Client: A tryptophan on a helix stands out at the site I'm looking at, on a bacterial EthD domain-containing protein. My binder is a nanobody.

The target sequence is: MSYAYLVIYEGRCENPDLFLDYYVSEHLPIVWTFPKIRRVEVHRNVESKNFFMMTRLTFATLEDLRAALESPQREKAKADMAKFPAFRGEVRRHTVEILDVVRKKL

The starting nanobody is: QLQLVESGGGLVQAGGSLRLSCTASGSVYFMGWFRQGPGKEREFVAVIRWRSGSTYYVDSVKGRFTISRDNAKNTLYLQMNSLKSEDTAVYYCAAPNANLRRIPLYWGKGTRVTVSS

Modelled complex:
């Protein structure tokens, strides 16, 4: 059983490649410092409406996720948002449980 | 596949110094050091953003450890000074692939550091 924190960038990005280049090279290194973080995934919306992309941060337990959100490392990640390339919109955040109810066999 | 090869670990007296190295086989966005002490979970130590060169350290090593890079050798360093017994751990080099479509974190095999009191 695992839990994720979803960070959804709602709106439009004038230069998505420039944004993603900064995000992966400069922002995600801070996110990787979060205590007990297990996985970081960036999902880009290929339909290009309503939201630009979503980052999914995975933790083993809800307690670990909540502690990471209260960490100094998380505060530094939030402060780094002031350096993002141009993006018009809002950032939405959700805490979710990951339910593995279907597996595709190889 | 990105490969990360650590070296430089060993046995050292408290108060001593060691320098760890990690060579990457390909392009990276950033590189960092993590460590796992006896009976503990793996914890963050330091990270350097490859493009900007800016750094971040866990508080317990700030002022004692220095992370750096050599772009020509594609090599990450960790200079560890004023070592304490609590710094005893296996130290892992970590980096993502520079490919924007893939951002898994790759890990080296680790290099052991033992600090004797």
């Amino acid at each position: 059983m695992s839990y994720a924190y979803l960070v959804i960038y709602e709106g439009r990005c004038e230069n998505p490649d420039l944004f993603l280049d900064y995000y992966v090279s400069e922002h995600l290194p801070i996110v990787w410092t979060f205590p007990k973080i297990r996985r970081v995934e960036v999902h880009r919306n290929v339909e290009s409406k309503n939201f630009f992309m979503m980052t999914r941060l995975t933790f083993a337990t809800l307690e670990d996720l909540r502690a990471a959100l209260e960490s100094p490392q998380r505060e530094k990640a939030k402060a780094d948002m002031a350096k993002f390339p141009a993006f018009r919109g809002e950032v939405r955040r959700h805490t979710v449980e990951i339910l593995d109810v279907v597996r595709k066999k190889l | 596949q990105l490969q990360l090869v650590e070296s430089g670990g060993g046995l050292v007296q408290a108060g001593g110094s060691l320098r760890l190295s990690c060579t990457a086989s390909g392009s990276v966005y950033f590189m960092g050091w993590f460590r796992q002490g006896p009976g503990k979970e793996r914890e963050f130590v330091a990270v350097i953003r490859w493009r900007s060169g800016s750094t971040y350290y866990v508080d317990s090593v700030k002022g004692r450890f220095t992370i750096s890079r050599d772009n020509a050798k594609n090599t990450l360093y960790l200079q560890m000074n004023s070592l304490k017994s609590e710094d005893t751990a296996v130290y892992y080099c970590a980096a993502p692939n520079a490919n924007l479509r893939r951002i898994p974190l790759y890990w080296g095999k680790g290099t052991r550091v033992t600090v004797s009191s």

Consultant: Every structure and binding effect here is computed rather than measured. Numbering runs sequentially along each chain, without an antibody scheme. Each variant mutates the working design, meaning the best nanobody so far, and is compared with it.

Client: Binder S52 hydrogen-bonds to target E26. Before I order S52R, is it predicted to hurt binding?

Consultant: No, it's essentially neutral, so serine stays. Arginine forms a salt bridge with E26, but binder R49 loses its bridge to target D80, so gains and losses may cancel.

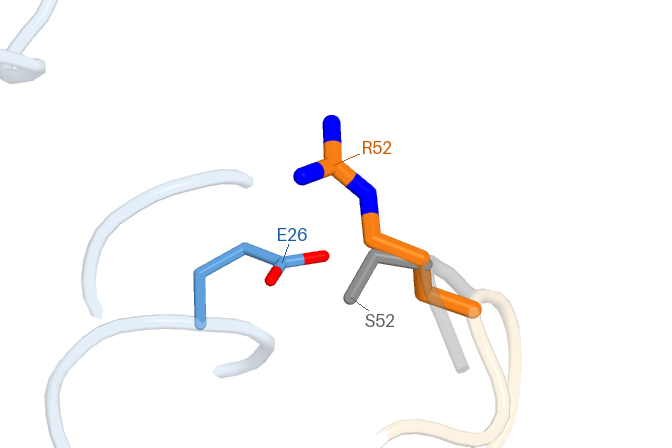
S52R beside target E26, with the old side chain gray, the new one orange and target residues blue. Only one of the repeated predictions is pictured each time, with dashes for its possible hydrogen bonds; some don't hold up in repeat predictions, and the text doesn't count them.

Client: Binder Y29 rests against target V24 and S25. Is modelled binding impaired by Y29M?

Consultant: No, it's preserved, though without a gain we keep tyrosine. Methionine covers the same residues, suggesting that a sizeable hydrophobic side chain can do this job without a ring.

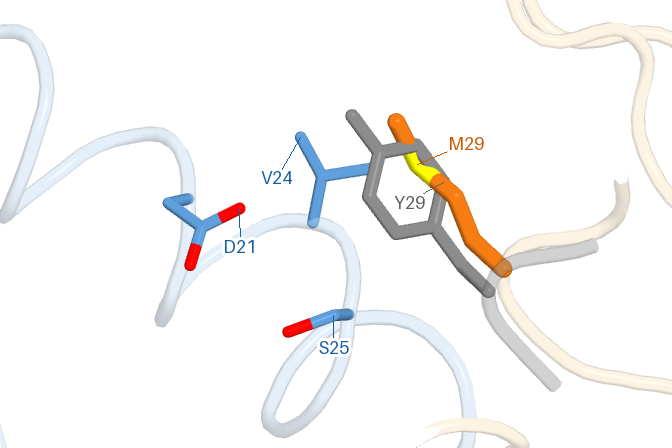
Y29M with target D21, V24 and S25.

Client: Binder L100 only grazes target L20 and D21. Would the predictions prefer L100V over the working design?

Consultant: No, neither is predicted to bind better, and leucine stays. Valine brushes target L20 and R44, apparently exchanging marginal contacts for equally marginal ones.

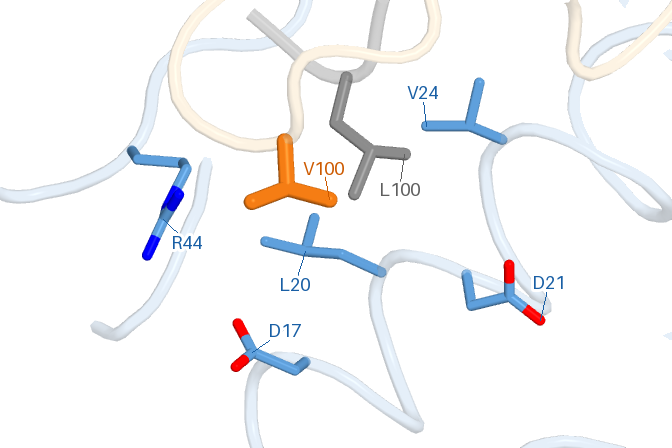
L100V with target L20, D21 and R44.

Client: Binder Y56 lies against target T33 and K76. Tell me whether Y56K gains or loses predicted affinity.

Consultant: It loses predicted affinity, and its placement is too uncertain to read contacts from. Lysine gives up the ring's broad surface and may be repelled by the positive K76.

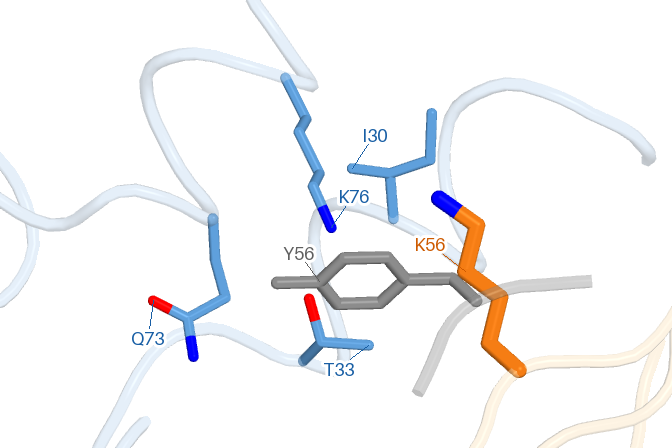
Y56K with target I30, T33 and K76.

Client: Binder F30 nestles against target L28, P29 and W32, the tryptophan I mentioned. Should I expect F30L to hurt binding?

Consultant: Yes, predicted binding suffers greatly, and no reliable complex emerges. Leucine is still hydrophobic, so the patch probably needs phenylalanine's size or flat face. Aromatic rings often pair well with proline and tryptophan.

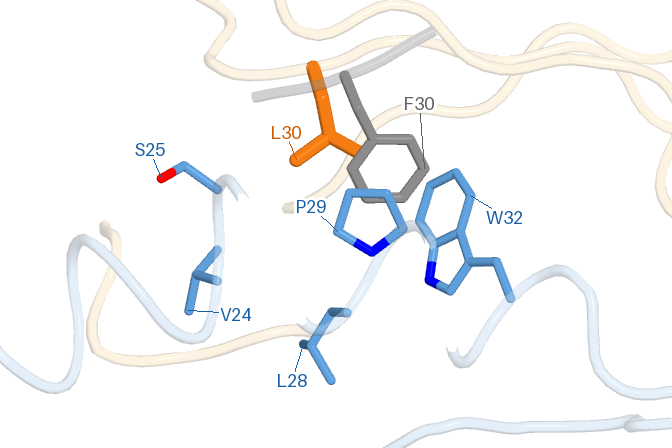
F30L with target L28, P29 and W32.

Client: Binder R49 forms salt bridges with target E26 and D80, hydrogen-bonds to the E26 backbone, and leans on P29 and I30. Is predicted binding impaired by R49E?

Consultant: Yes, severely. There is no trustworthy geometry to inspect, but glutamate cannot donate that hydrogen bond, and its negative charge would likely repel the acids that arginine attracts.

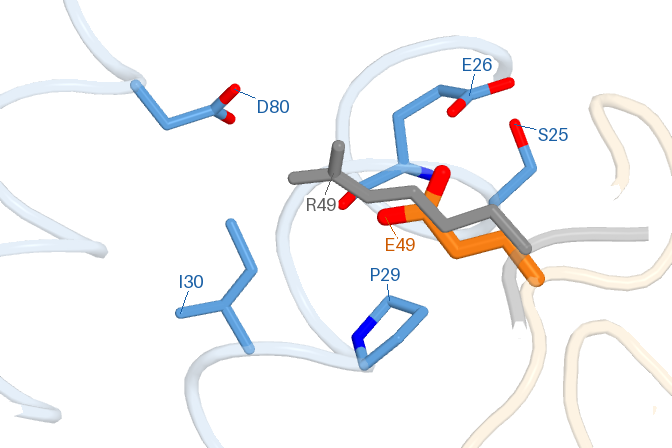
R49E with target E26, P29, I30 and D80.

Client: Back to binder L100 and its light touch on target L20 and D21. Would L100G be preferred over the working design?

Consultant: No, they're expected to bind about equally, so leucine remains. Glycine just skims target R44. The leucine side chain seems to contribute little in this design.

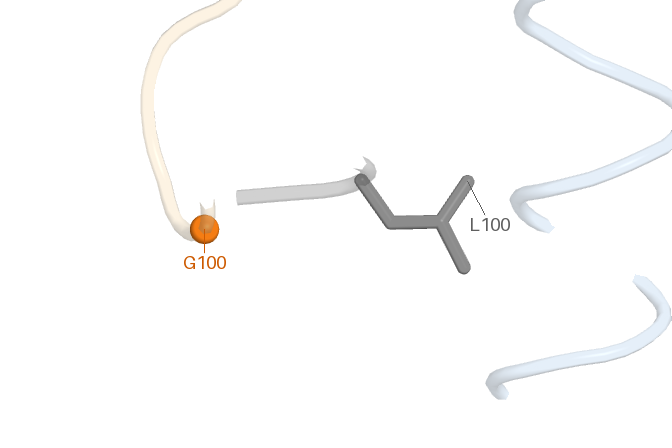
L100G, with the old binder laid onto the new pose and no target residue close enough to draw.

Client: Binder R51 makes a salt bridge with target D21. Does R51S gain or lose computed affinity?

Consultant: It loses computed affinity, and the bound arrangement is unclear. Serine is short and uncharged, so the missing charge pair is the likely cost.

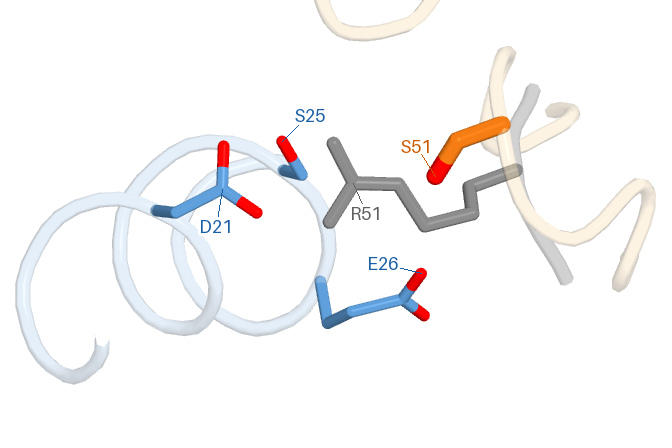
R51S with target D21, S25 and E26.

Client: F30M puts methionine where the binder's ring meets target L28, P29 and W32. Before it goes on my order sheet, is it predicted to hurt?

Consultant: Yes, badly, with no dependable structure for the complex. Flexible methionine does not rescue what leucine loses, which strengthens the inference that this patch favors an aromatic ring.

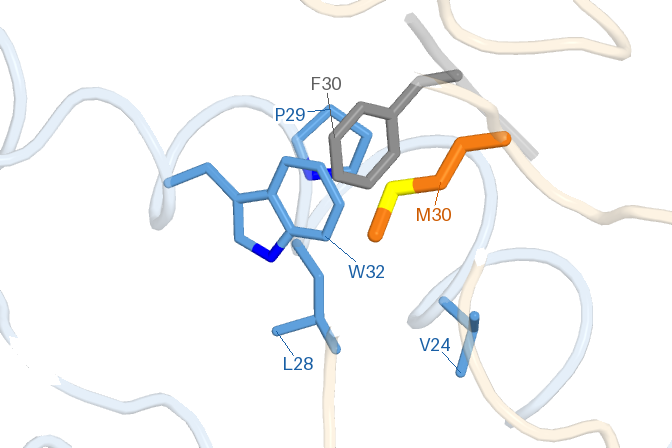
F30M with target V24, L28, P29 and W32.

Client: Binder L105 also sits against target W32. Does L105I impair modelled binding?

Consultant: No, it's preserved, and the working design stands. Isoleucine keeps the W32 contact. Binder A94 and P96 also settle against W32, while contacts with target K76 and D80 drop away, perhaps evening things out.

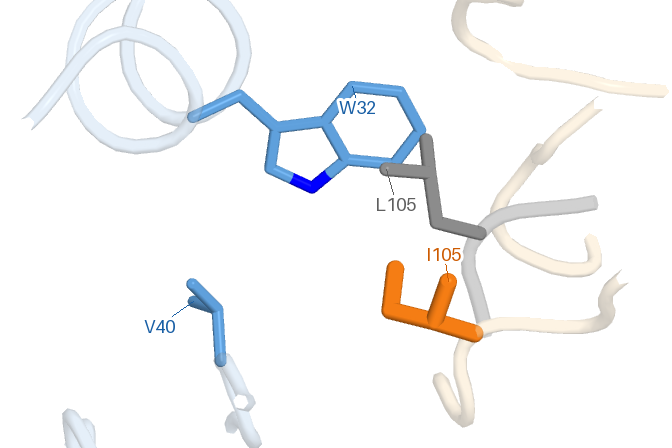
L105I with target W32 and V40.

Client: Y29E replaces the binder tyrosine lying over target V24 and S25. Would that variant be preferred?

Consultant: No, the working design is predicted to bind better, and the variant cannot be placed with confidence. Unlike methionine, glutamate probably covers valine poorly, and it would bring negative charge near target D21.

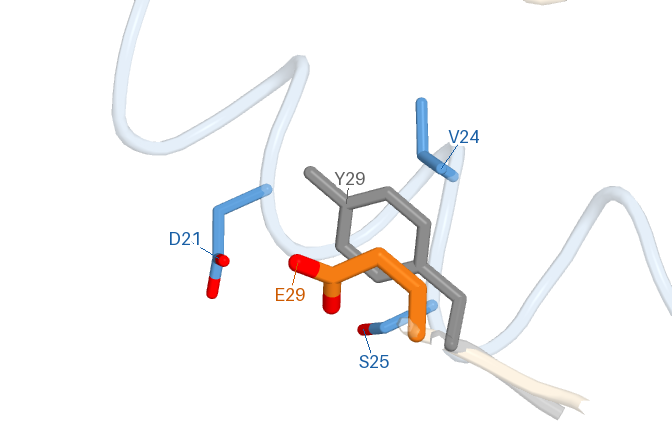
Y29E with target D21, V24 and S25.

Client: Binder L100 still has only glancing contact with target L20 and D21. Tell me whether L100P gains or loses predicted affinity.

Consultant: It loses predicted affinity, leaving no clear contacts to explain why. Since valine and glycine are tolerated, I suspect proline's constrained backbone disturbs the loop.

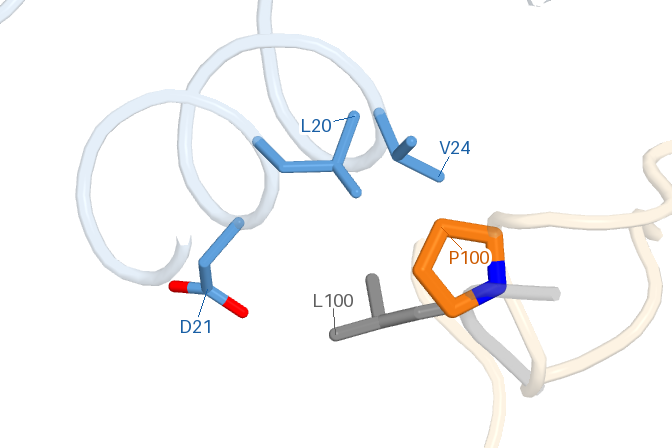
L100P with target L20, D21 and V24.

Client: Binder P104 has no consistent contact with the target. Is P104S expected to hurt binding?

Consultant: No, it actually helps in the predictions, and this becomes the working design. Serine lightly touches target R39 and V40. The contacts don't explain the gain, since binder R102 moves near the like-charged R39 and binder R49 loses its bridge to target D80. Removing proline may let the loop settle more comfortably.

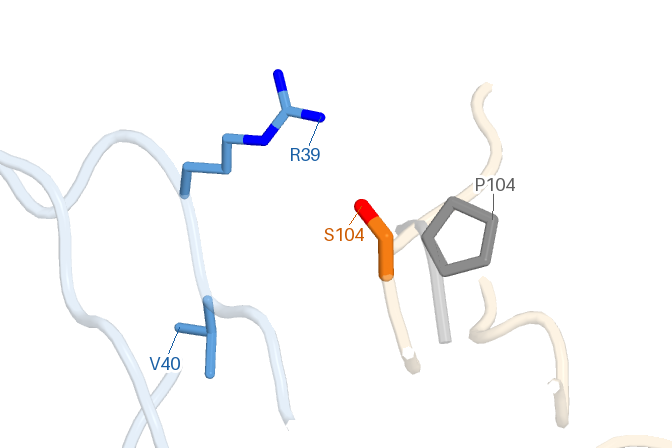
P104S with target R39 and V40.

Client: With S104 in place, binder L105 still presses on target W32. Is predicted binding impaired by L105E?

Consultant: Not at all; it's greatly enhanced, and E105 is carried forward. Glutamate lies against target W32 and R39 and hydrogen-bonds to W32 and the backbone of target V40. Binder V47 and A94 gain contact with W32, binder F30 reaches target V24, and binder R102 no longer crowds R39. Glutamate probably succeeds by keeping the packing while adding hydrogen-bond acceptors and a negative charge near arginine, which neither leucine nor isoleucine offers.

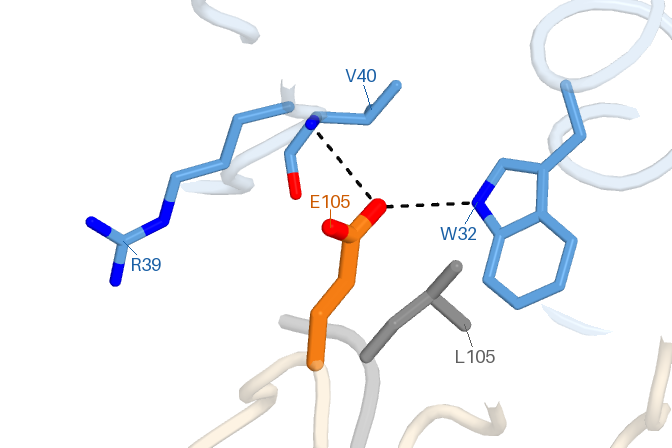
L105E with target W32, R39 and V40.

Client: Binder G32 scarcely reaches target W32. Would G32Q be preferred over the working design?

Consultant: No, the working design is predicted to bind far better. Glutamine does contact W32, but binder V47 and A94 lose their hold on it, and binder F30 leaves target V24. Glycine seems to leave room that the tryptophan needs to seat against its other partners.

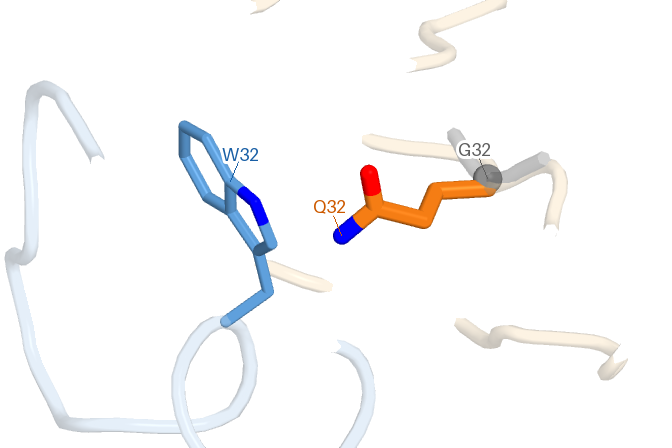
G32Q with target W32.

Client: Binder P96 is now tucked against target W32. Does P96V gain or lose modelled affinity?

Consultant: It gains modelled affinity and joins the working design. Valine itself only brushes target V24 and W32. Elsewhere, binder Y29 hydrogen-bonds to target D21, and binder L100 meets target D17 and makes a backbone hydrogen bond to target R44. Binder E41 also moves clear of the like-charged target D64. Against that, binder Y56 loses target K76, and binder E105 its bond to target V40. The benefit may come from a repositioned loop.

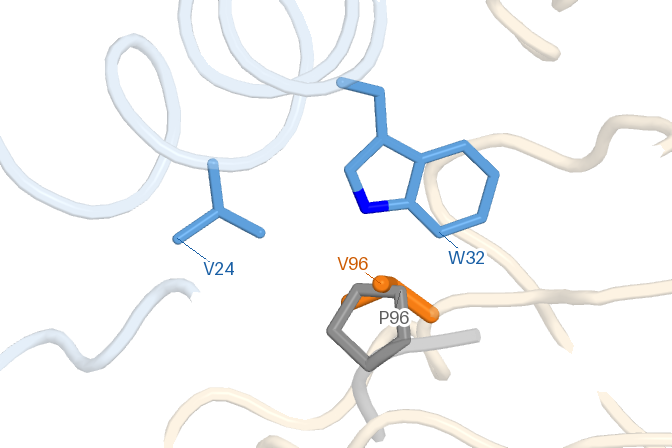
P96V with target V24 and W32.

Client: Binder Y29 now hydrogen-bonds to target D21 while covering D21, V24 and S25. Before I order Y29N, is it predicted to hurt?

Consultant: Yes, predicted binding suffers. Asparagine keeps V24 and hydrogen-bonds to S25, but loses D21. Binder L100 also comes away from target D17 and L20, and binder F44 from target W32. Given the methionine and glutamate results, hydrophobic bulk probably matters more here than a polar group.

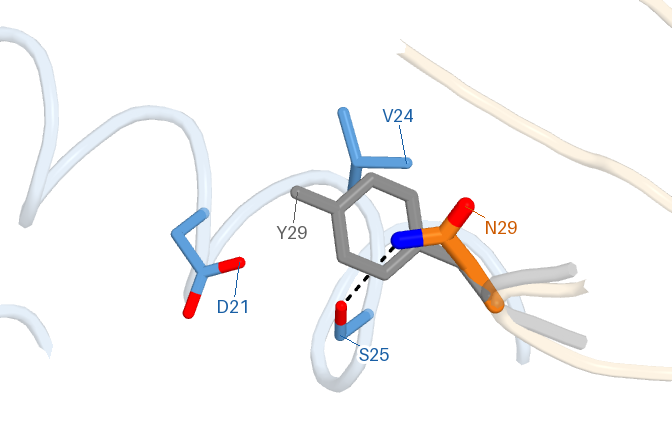
Y29N with target D21, V24 and S25.

Client: Binder F30 spans target V24, L28, P29 and W32. Is computed binding impaired by F30S?

Consultant: Yes, heavily. Serine retains only faint contact with P29 and W32, presumably leaving the hydrophobic patch largely unfilled.

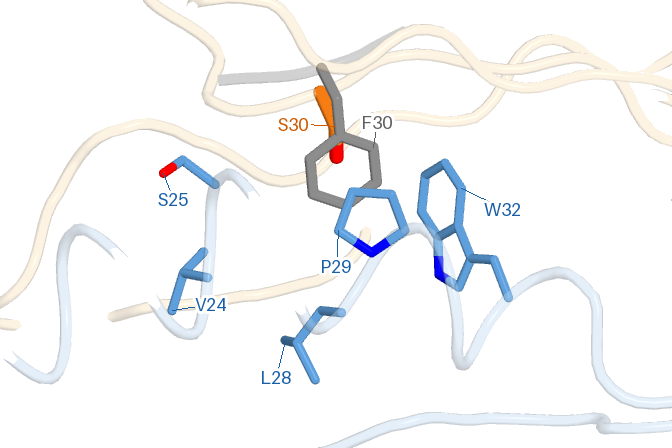
F30S with target V24, L28, P29 and W32.

Client: Which design comes out best overall?

Consultant: The one carrying P96V, P104S and L105E. It is predicted to bind far better than the starting nanobody, with a confidently modelled interface.

Its sequence is: QLQLVESGGGLVQAGGSLRLSCTASGSVYFMGWFRQGPGKEREFVAVIRWRSGSTYYVDSVKGRFTISRDNAKNTLYLQMNSLKSEDTAVYYCAAVNANLRRISEYWGKGTRVTVSS

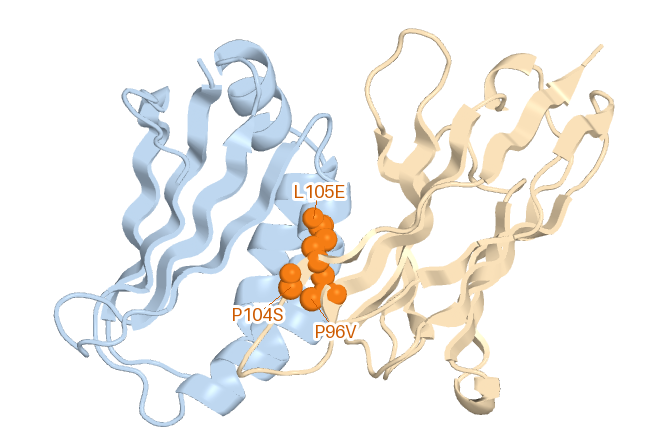
The whole final complex, with the target pale blue, the binder pale orange and side chains that differ from the start as orange spheres.

Client: So what does this target want from a binder?

Consultant: The predictions favor a snug enclosure for target W32, formed by binder F30, F34, F44, V47, A94 and E105. Within it, they favor phenylalanine at 30, glycine at 32 to leave space, and glutamate at 105 for both packing and hydrogen bonding.

Along the neighboring helical surface, they favor arginines at binder 49 and 51 facing target E26 and D21, tyrosine at 56 against target I30 and T33, and a large side chain with hydrophobic surface at 29. In the binder's long loop, valine at 96 and serine at 104 are preferred to proline, probably for indirect reasons. Binder 52 and 100 tolerate some substitution, at least in the starting design.

To follow the predictions, avoid trading the ring at binder 30 for a smaller or flexible side chain, or adding bulk at 32. Also avoid acids at 29 and 49, short polar residues at 29 and 51, lysine at 56 and proline at 100.